# Editing a minibinder against a histidine phosphatase family protein

The surface this binder covers is a loop and its flanking helices on a histidine phosphatase family protein from an Actinomycetota bacterium. Much of it is acidic, lined with aspartates and glutamates, and alongside these lie two arginines and a small hydrophobic patch.

Target sequence: MPELLLARHAKSDWPVGLDDHERPLLQRGRRDAHALGVWLSAKAGTIDRVVVSTSTRTRETWEIASSHVETELICEFTDDIYEADWRELLAVARVSGEAQRTLLIGHNPGLEDLATRLSVNSLPAMQEKFPTSAVARLSFSGEWPQLAEGSAELLEFVVPRG

Starting binder, 84 residues: STKEMLAELERLVDEFAALVKSPEVLSPKNQARMAQLMSRIAALQAILKVNGSPEQIARVDELRDIYHFYRRIAEILKYLDKNQ

All structures and binding changes here are computed predictions, and none has been checked by experiment.

The binder's second helix lies along target Arg87, Glu88, Ala91 and Val95, while its third faces the stretch from target Asp79 to Glu88. Every edit is to the binder, and each mutant is built from and compared with the current lead, the best design so far.

Mutant 1. Met38, which rests against target Arg87, goes to Leu. Arg64, which touches target Asp80 and hydrogen-bonds to the Asp79 backbone, goes to Tyr. Consider this pair, which is predicted to worsen binding greatly. No reliable bound arrangement emerges. Losing a positive charge beside two aspartates may be the cause, but either edit could be responsible.

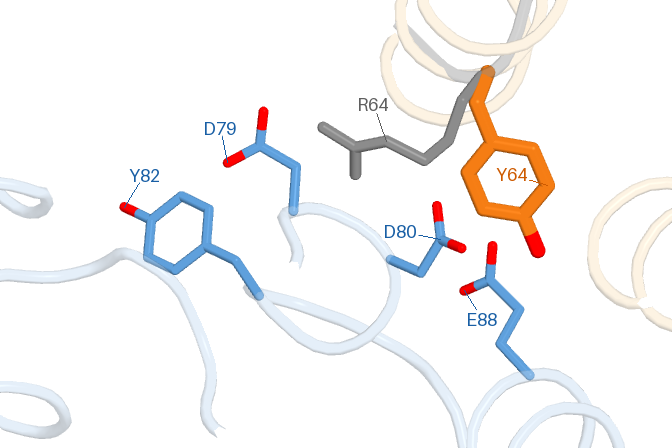
Arg64 to Tyr, overlaid on the earlier pose, with the old side chain gray, the new one orange and target Asp79, Asp80, Tyr82 and Glu88 blue. Dashes in these pictures mark polar contacts in a single prediction; some don't hold up in repeat predictions, and the text doesn't count them.

Mutant 2. Ala46, which sits on target Ala91 and Val95, goes to Leu. With leucine in place, the binder is expected to underperform the current lead. Its position on the target becomes uncertain. Leucine suits a hydrophobic patch chemically, so its size is the likelier problem.

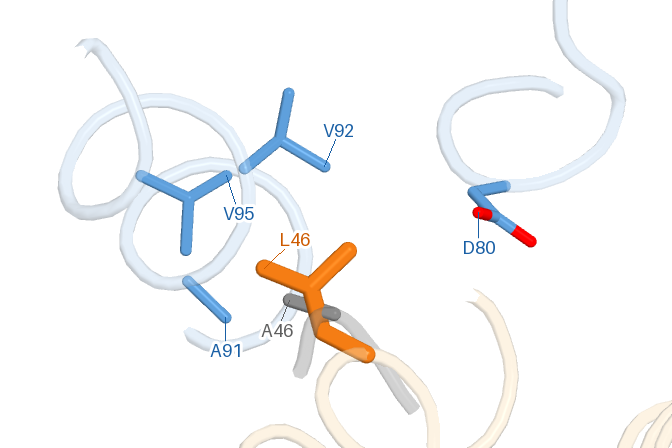
Ala46 to Leu, with target Asp80, Ala91, Val92 and Val95.

Mutant 3. Arg71 to Gly removes a side chain that forms salt bridges with target Asp85 and Glu88 and hydrogen-bonds to the Glu83 backbone. This variant loses a great deal of predicted affinity and cannot be placed with confidence. Glycine offers the acidic loop no charge and may also loosen the third helix.

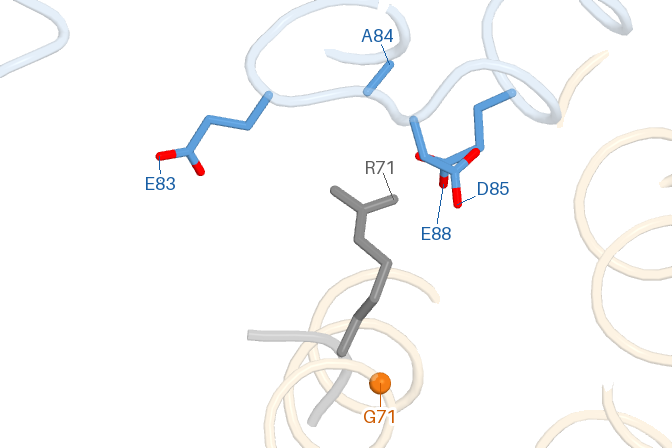
Arg71 to Gly, with target Glu83, Asp85 and Glu88.

Mutant 4. Gln45, which hydrogen-bonds to target Glu88, goes to Glu. The computed effect on binding is strongly negative, and the complex has no dependable structure. The shape hardly changes, but a hydrogen-bond donor becomes a negative charge that Glu88 probably repels.

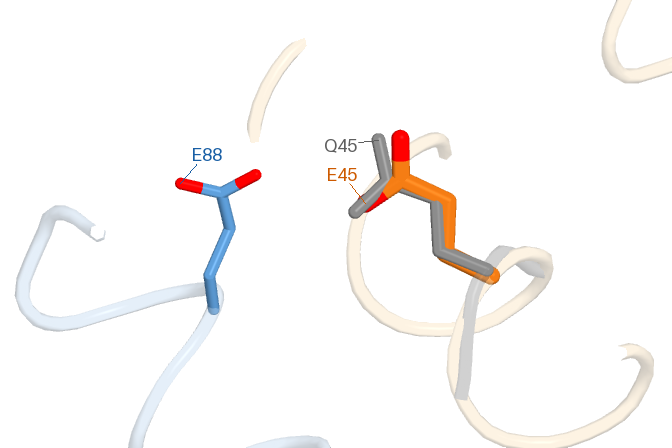
Gln45 to Glu, overlaid on the earlier pose beside target Glu88.

Mutant 5. Ser39 to Ala deletes the hydroxyl of a residue that hydrogen-bonds to target Arg87. In this variant, the modelled interaction is weakened. The binder finds no clear placement, which suggests that this small polar contact helps seat the second helix.

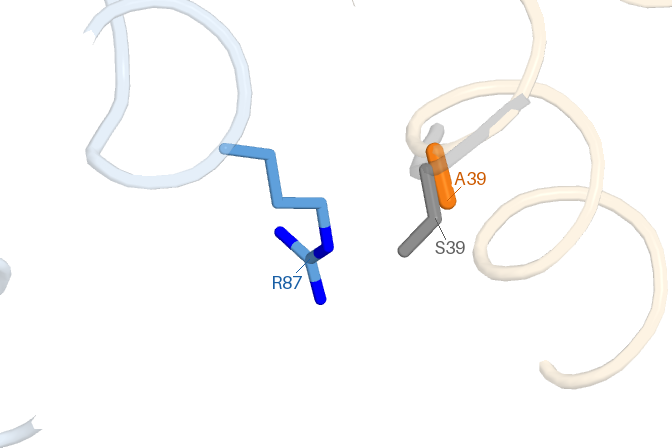
Ser39 to Ala, with target Arg87.

Mutant 6. Ser39, the partner of target Arg87, goes to Thr, and Ala46, over target Ala91 and Val95, goes to Lys. Consider this combination, which tends to worsen predicted binding. How it docks is unclear. A long, charged lysine plausibly fits the hydrophobic patch poorly, though threonine may contribute.

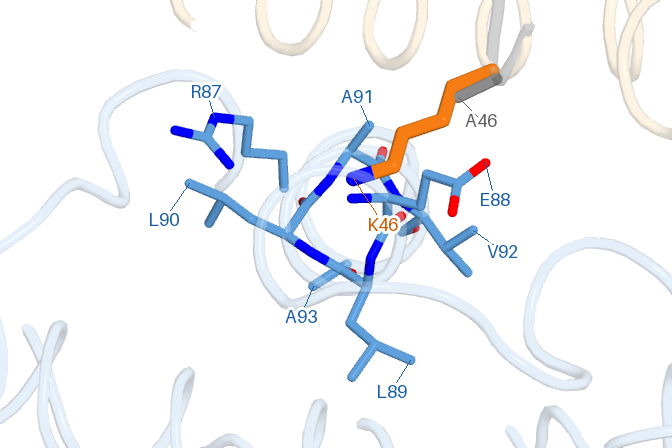
Ala46 to Lys, overlaid on the earlier pose near target Glu88, Ala91 and Val92.

Mutant 7. Ala43, which only grazes target Ala91, goes to Asp. With aspartate in place, the binder is predicted to outperform the current lead by a wide margin. Asp43 forms a salt bridge with target Arg94, apparently turning a nearly idle position into an anchor. This mutant becomes the current lead.

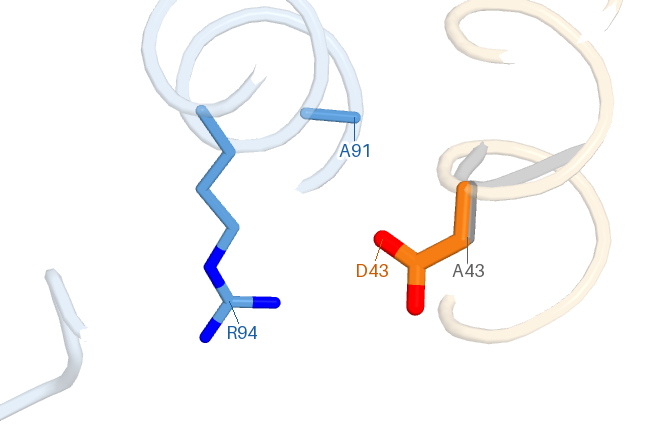
Ala43 to Asp, with target Ala91 and Arg94.

Mutant 8. Ala46, on target Ala91 and Val95, goes to Met, and His68, which touches and hydrogen-bonds to target Glu88, goes to Arg. The variant gains predicted affinity, and both edits carry forward. Met46 adds contacts with target Asp80 and Val92, while Arg68 forms a salt bridge with Glu88 and hydrogen-bonds to the target backbone at Asp80 and Tyr82. Binder Lys49 and Arg64 stop packing against Asp80 and Asp79, respectively. Arginine seems well suited to this acidic site, but this mutant alone cannot apportion the credit.

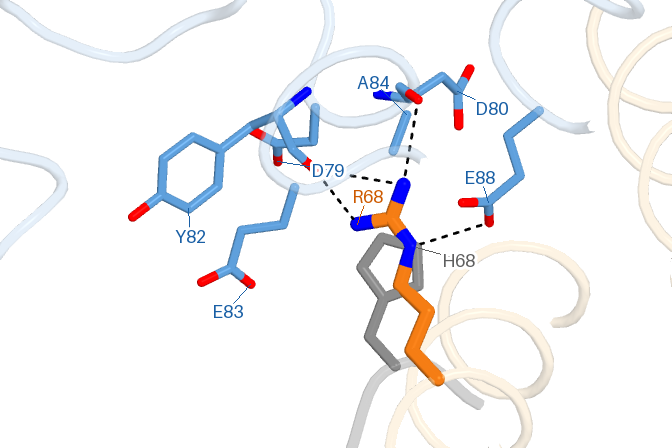
His68 to Arg, with target Asp80, Tyr82 and Glu88.

Mutant 9. Met46, touching target Asp80, Ala91, Val92 and Val95, goes back to Ala. The effect on computed binding is positive, making this the current lead. Ala46 touches only Ala91 and Val95, and binder Lys49 settles against Asp80 again, although Arg71 loses its bond to the target's Glu83 backbone. Methionine probably crowds the interface despite its extra contacts. Only Arg68 now separates this design from mutant 7, so the gain over that design belongs to the arginine.

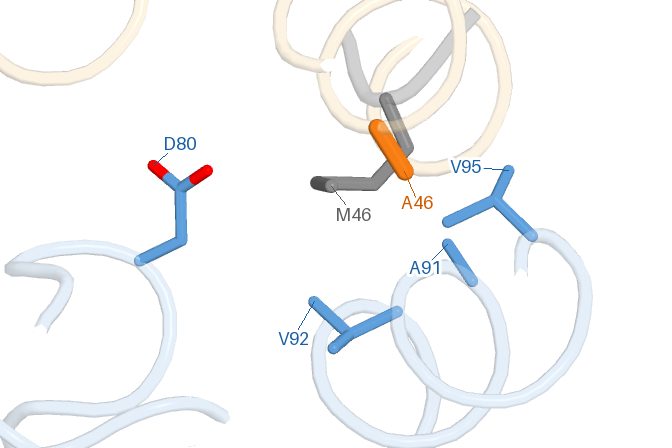
Met46 to Ala, with target Asp80, Ala91, Val92 and Val95.

Mutant 10. Ala42, tucked against target Arg87 and Glu88, goes to Val. In this variant, the predicted interaction is greatly weakened. Val42 also reaches target Ala91, but the hydrogen bond from binder Ser39 to Arg87 disappears. The branched side chain likely props the helix away from the target.

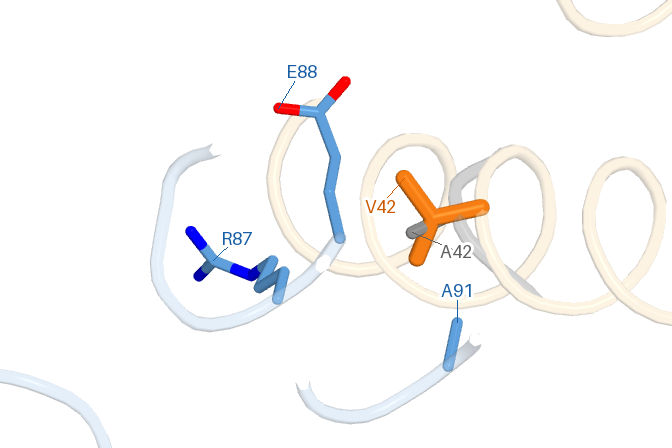
Ala42 to Val, with target Arg87, Glu88 and Ala91.

Mutant 11. Ala42, against target Arg87 and Glu88, goes to Leu, and Ile47, just brushing target Val95, goes to Met. Consider these edits, which are expected to worsen binding sharply. Both positions keep their partners, but binder Ser39 again lets go of Arg87. Binder Arg68 now leans on Glu88, and binder Glu75 approaches the like-charged target Asp85. Bulk at position 42 is the main suspect, given mutant 10.

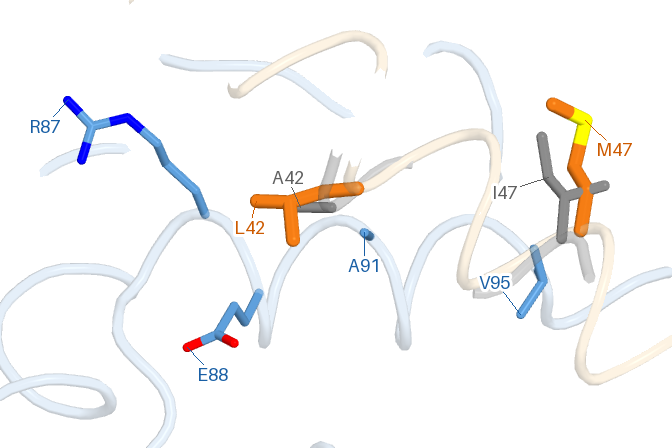
Ala42 to Leu and Ile47 to Met, with target Arg87, Glu88, Ala91 and Val95.

Mutant 12. Ser39, bonded to target Arg87, goes to Gln, and Val50, resting on target Val95, goes to Leu. With both in place, the binder roughly matches the current lead in predicted binding, and neither edit is kept. Gln39 lies against Arg87 and hydrogen-bonds to its backbone, while Leu50 still meets Val95. Each seems to do its predecessor's job.

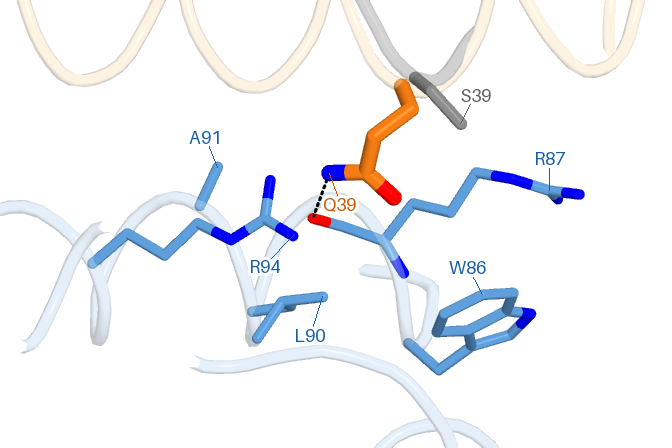
Ser39 to Gln, with target Trp86, Arg87 and Leu90.

Mutant 13. Ala42, on target Arg87 and Glu88, goes to Pro, and Tyr67, in faint contact with target Asp85 and Glu88, goes to Arg. The variant loses much of its computed affinity. Binder Arg67 and Arg72 gain salt bridges to target Glu88 and Glu83, respectively, and Arg68 bonds to the Asp79 backbone. Pro42 keeps alanine's partners, but binder Met38 and Lys49 lose their packing on the target. Proline may distort the second helix, though its effect is not isolated.

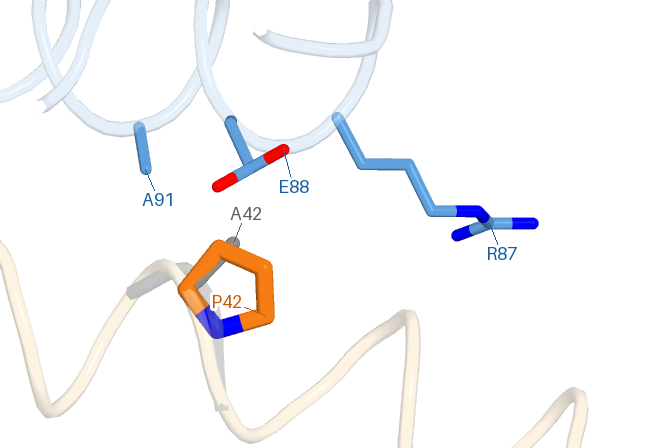
Ala42 to Pro, with target Arg87, Glu88 and Ala91.

Mutant 14. Gln36, which has no lasting target contact, goes to Glu, and Gln45, now only skimming target Glu88, goes to Asn. The predicted effect on binding is positive, and both edits join the current lead. Asn45 hydrogen-bonds to target Asp80, while Glu36 still lacks a steady partner. The shorter amide's new bond is a plausible explanation, but Glu36 could also contribute.

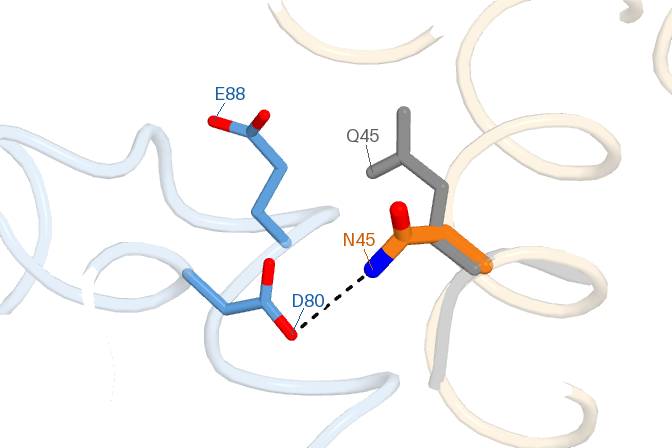
Gln45 to Asn, with target Asp80 and Glu88.

Mutant 15. Ala42, on target Arg87 and Glu88, goes to Ile, and Ala46, on target Ala91 and Val95, goes to Val. In this variant, the modelled interaction is much weaker. Both keep their partners, yet binder Ser39, Asp43 and Val50 lose their respective links to target Arg87, Arg94 and Val95. The added bulk seems to lift the helix along its length.

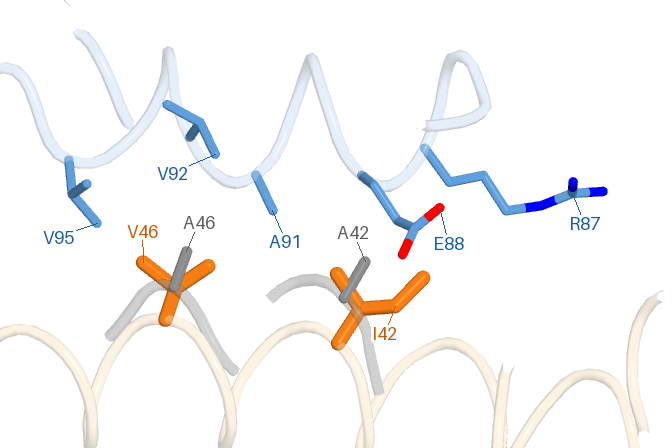
Ala42 to Ile and Ala46 to Val, with target Arg87, Glu88, Ala91 and Val95.

Mutant 16. Asp43, paired with target Arg94, goes to Phe, and Arg71, paired with target Asp85 and Glu88, goes to His. Consider this mutant, which tends to worsen computed binding. Phe43 hardly reaches target Ala91, and His71 merely rests on Asp85. The lost salt bridges probably outweigh a new bond from binder Arg68 to the target's Asp79 backbone.

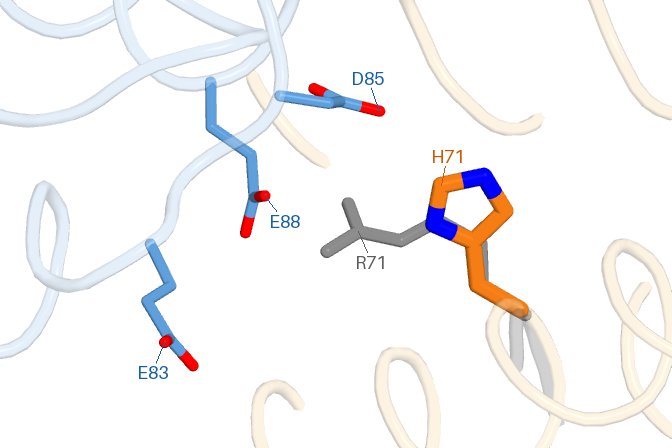
Arg71 to His, with target Glu83, Asp85 and Glu88.

Mutant 17. Met38, lying against target Arg87, goes to Asp, and Asp43, bridged to target Arg94, goes to Ile. With these in place, the binder is predicted to underperform the current lead. Asp38 gains a salt bridge to Arg87 and Ile43 touches target Ala91, but binder Ala42 loses contact with Arg87. The new bridge apparently cannot replace the one to Arg94.

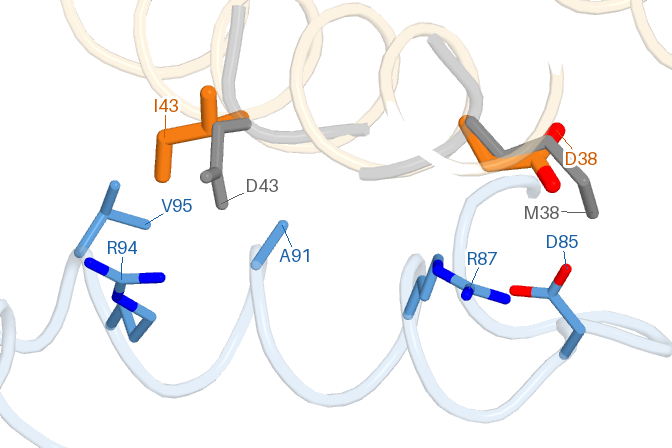
Asp43 to Ile and Met38 to Asp, with target Arg87, Ala91 and Arg94.

The best design overall is mutant 14, which carries Gln36 to Glu, Ala43 to Asp, Gln45 to Asn and His68 to Arg. It is predicted to bind far better than the start, with a confidently modelled interface.

Final sequence: STKEMLAELERLVDEFAALVKSPEVLSPKNQARMAELMSRIADLNAILKVNGSPEQIARVDELRDIYRFYRRIAEILKYLDKNQ

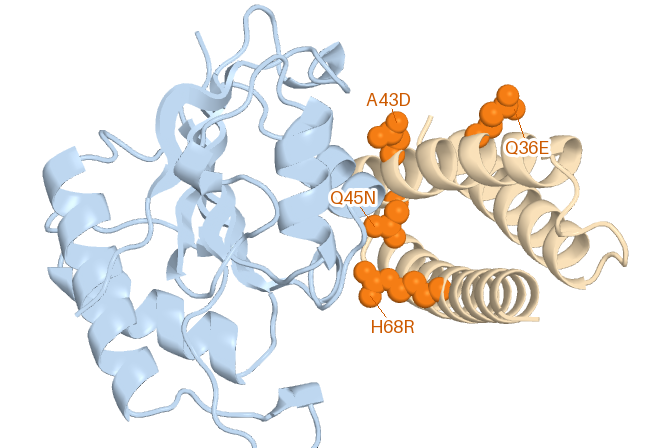
The final complex, with the target pale blue, the binder pale orange and the side chains that differ from the start as orange spheres.

For this target, the predictions favor charges matched to their local partners. On the binder's third helix, that means arginines at 64, 68 and 71 facing target Asp80, Asp85 and Glu88. On the second, it means Asp43 opposite target Arg94 and Lys49 opposite Asp80. Neutral hydrogen-bonding side chains suit position 39, beside target Arg87, and position 45, beside Asp80.

The predictions also favor alanine at binder positions 42 and 46, where the two proteins appear to sit closest, with Met38 and Val50 providing packing on either side. They disfavor bulk at those alanines, an acid at 45 and the loss of the salt bridges from 43 or 71, and proline at 42 is probably best avoided. Extra contacts from a larger side chain seem a poor trade when they disturb those its neighbors already make.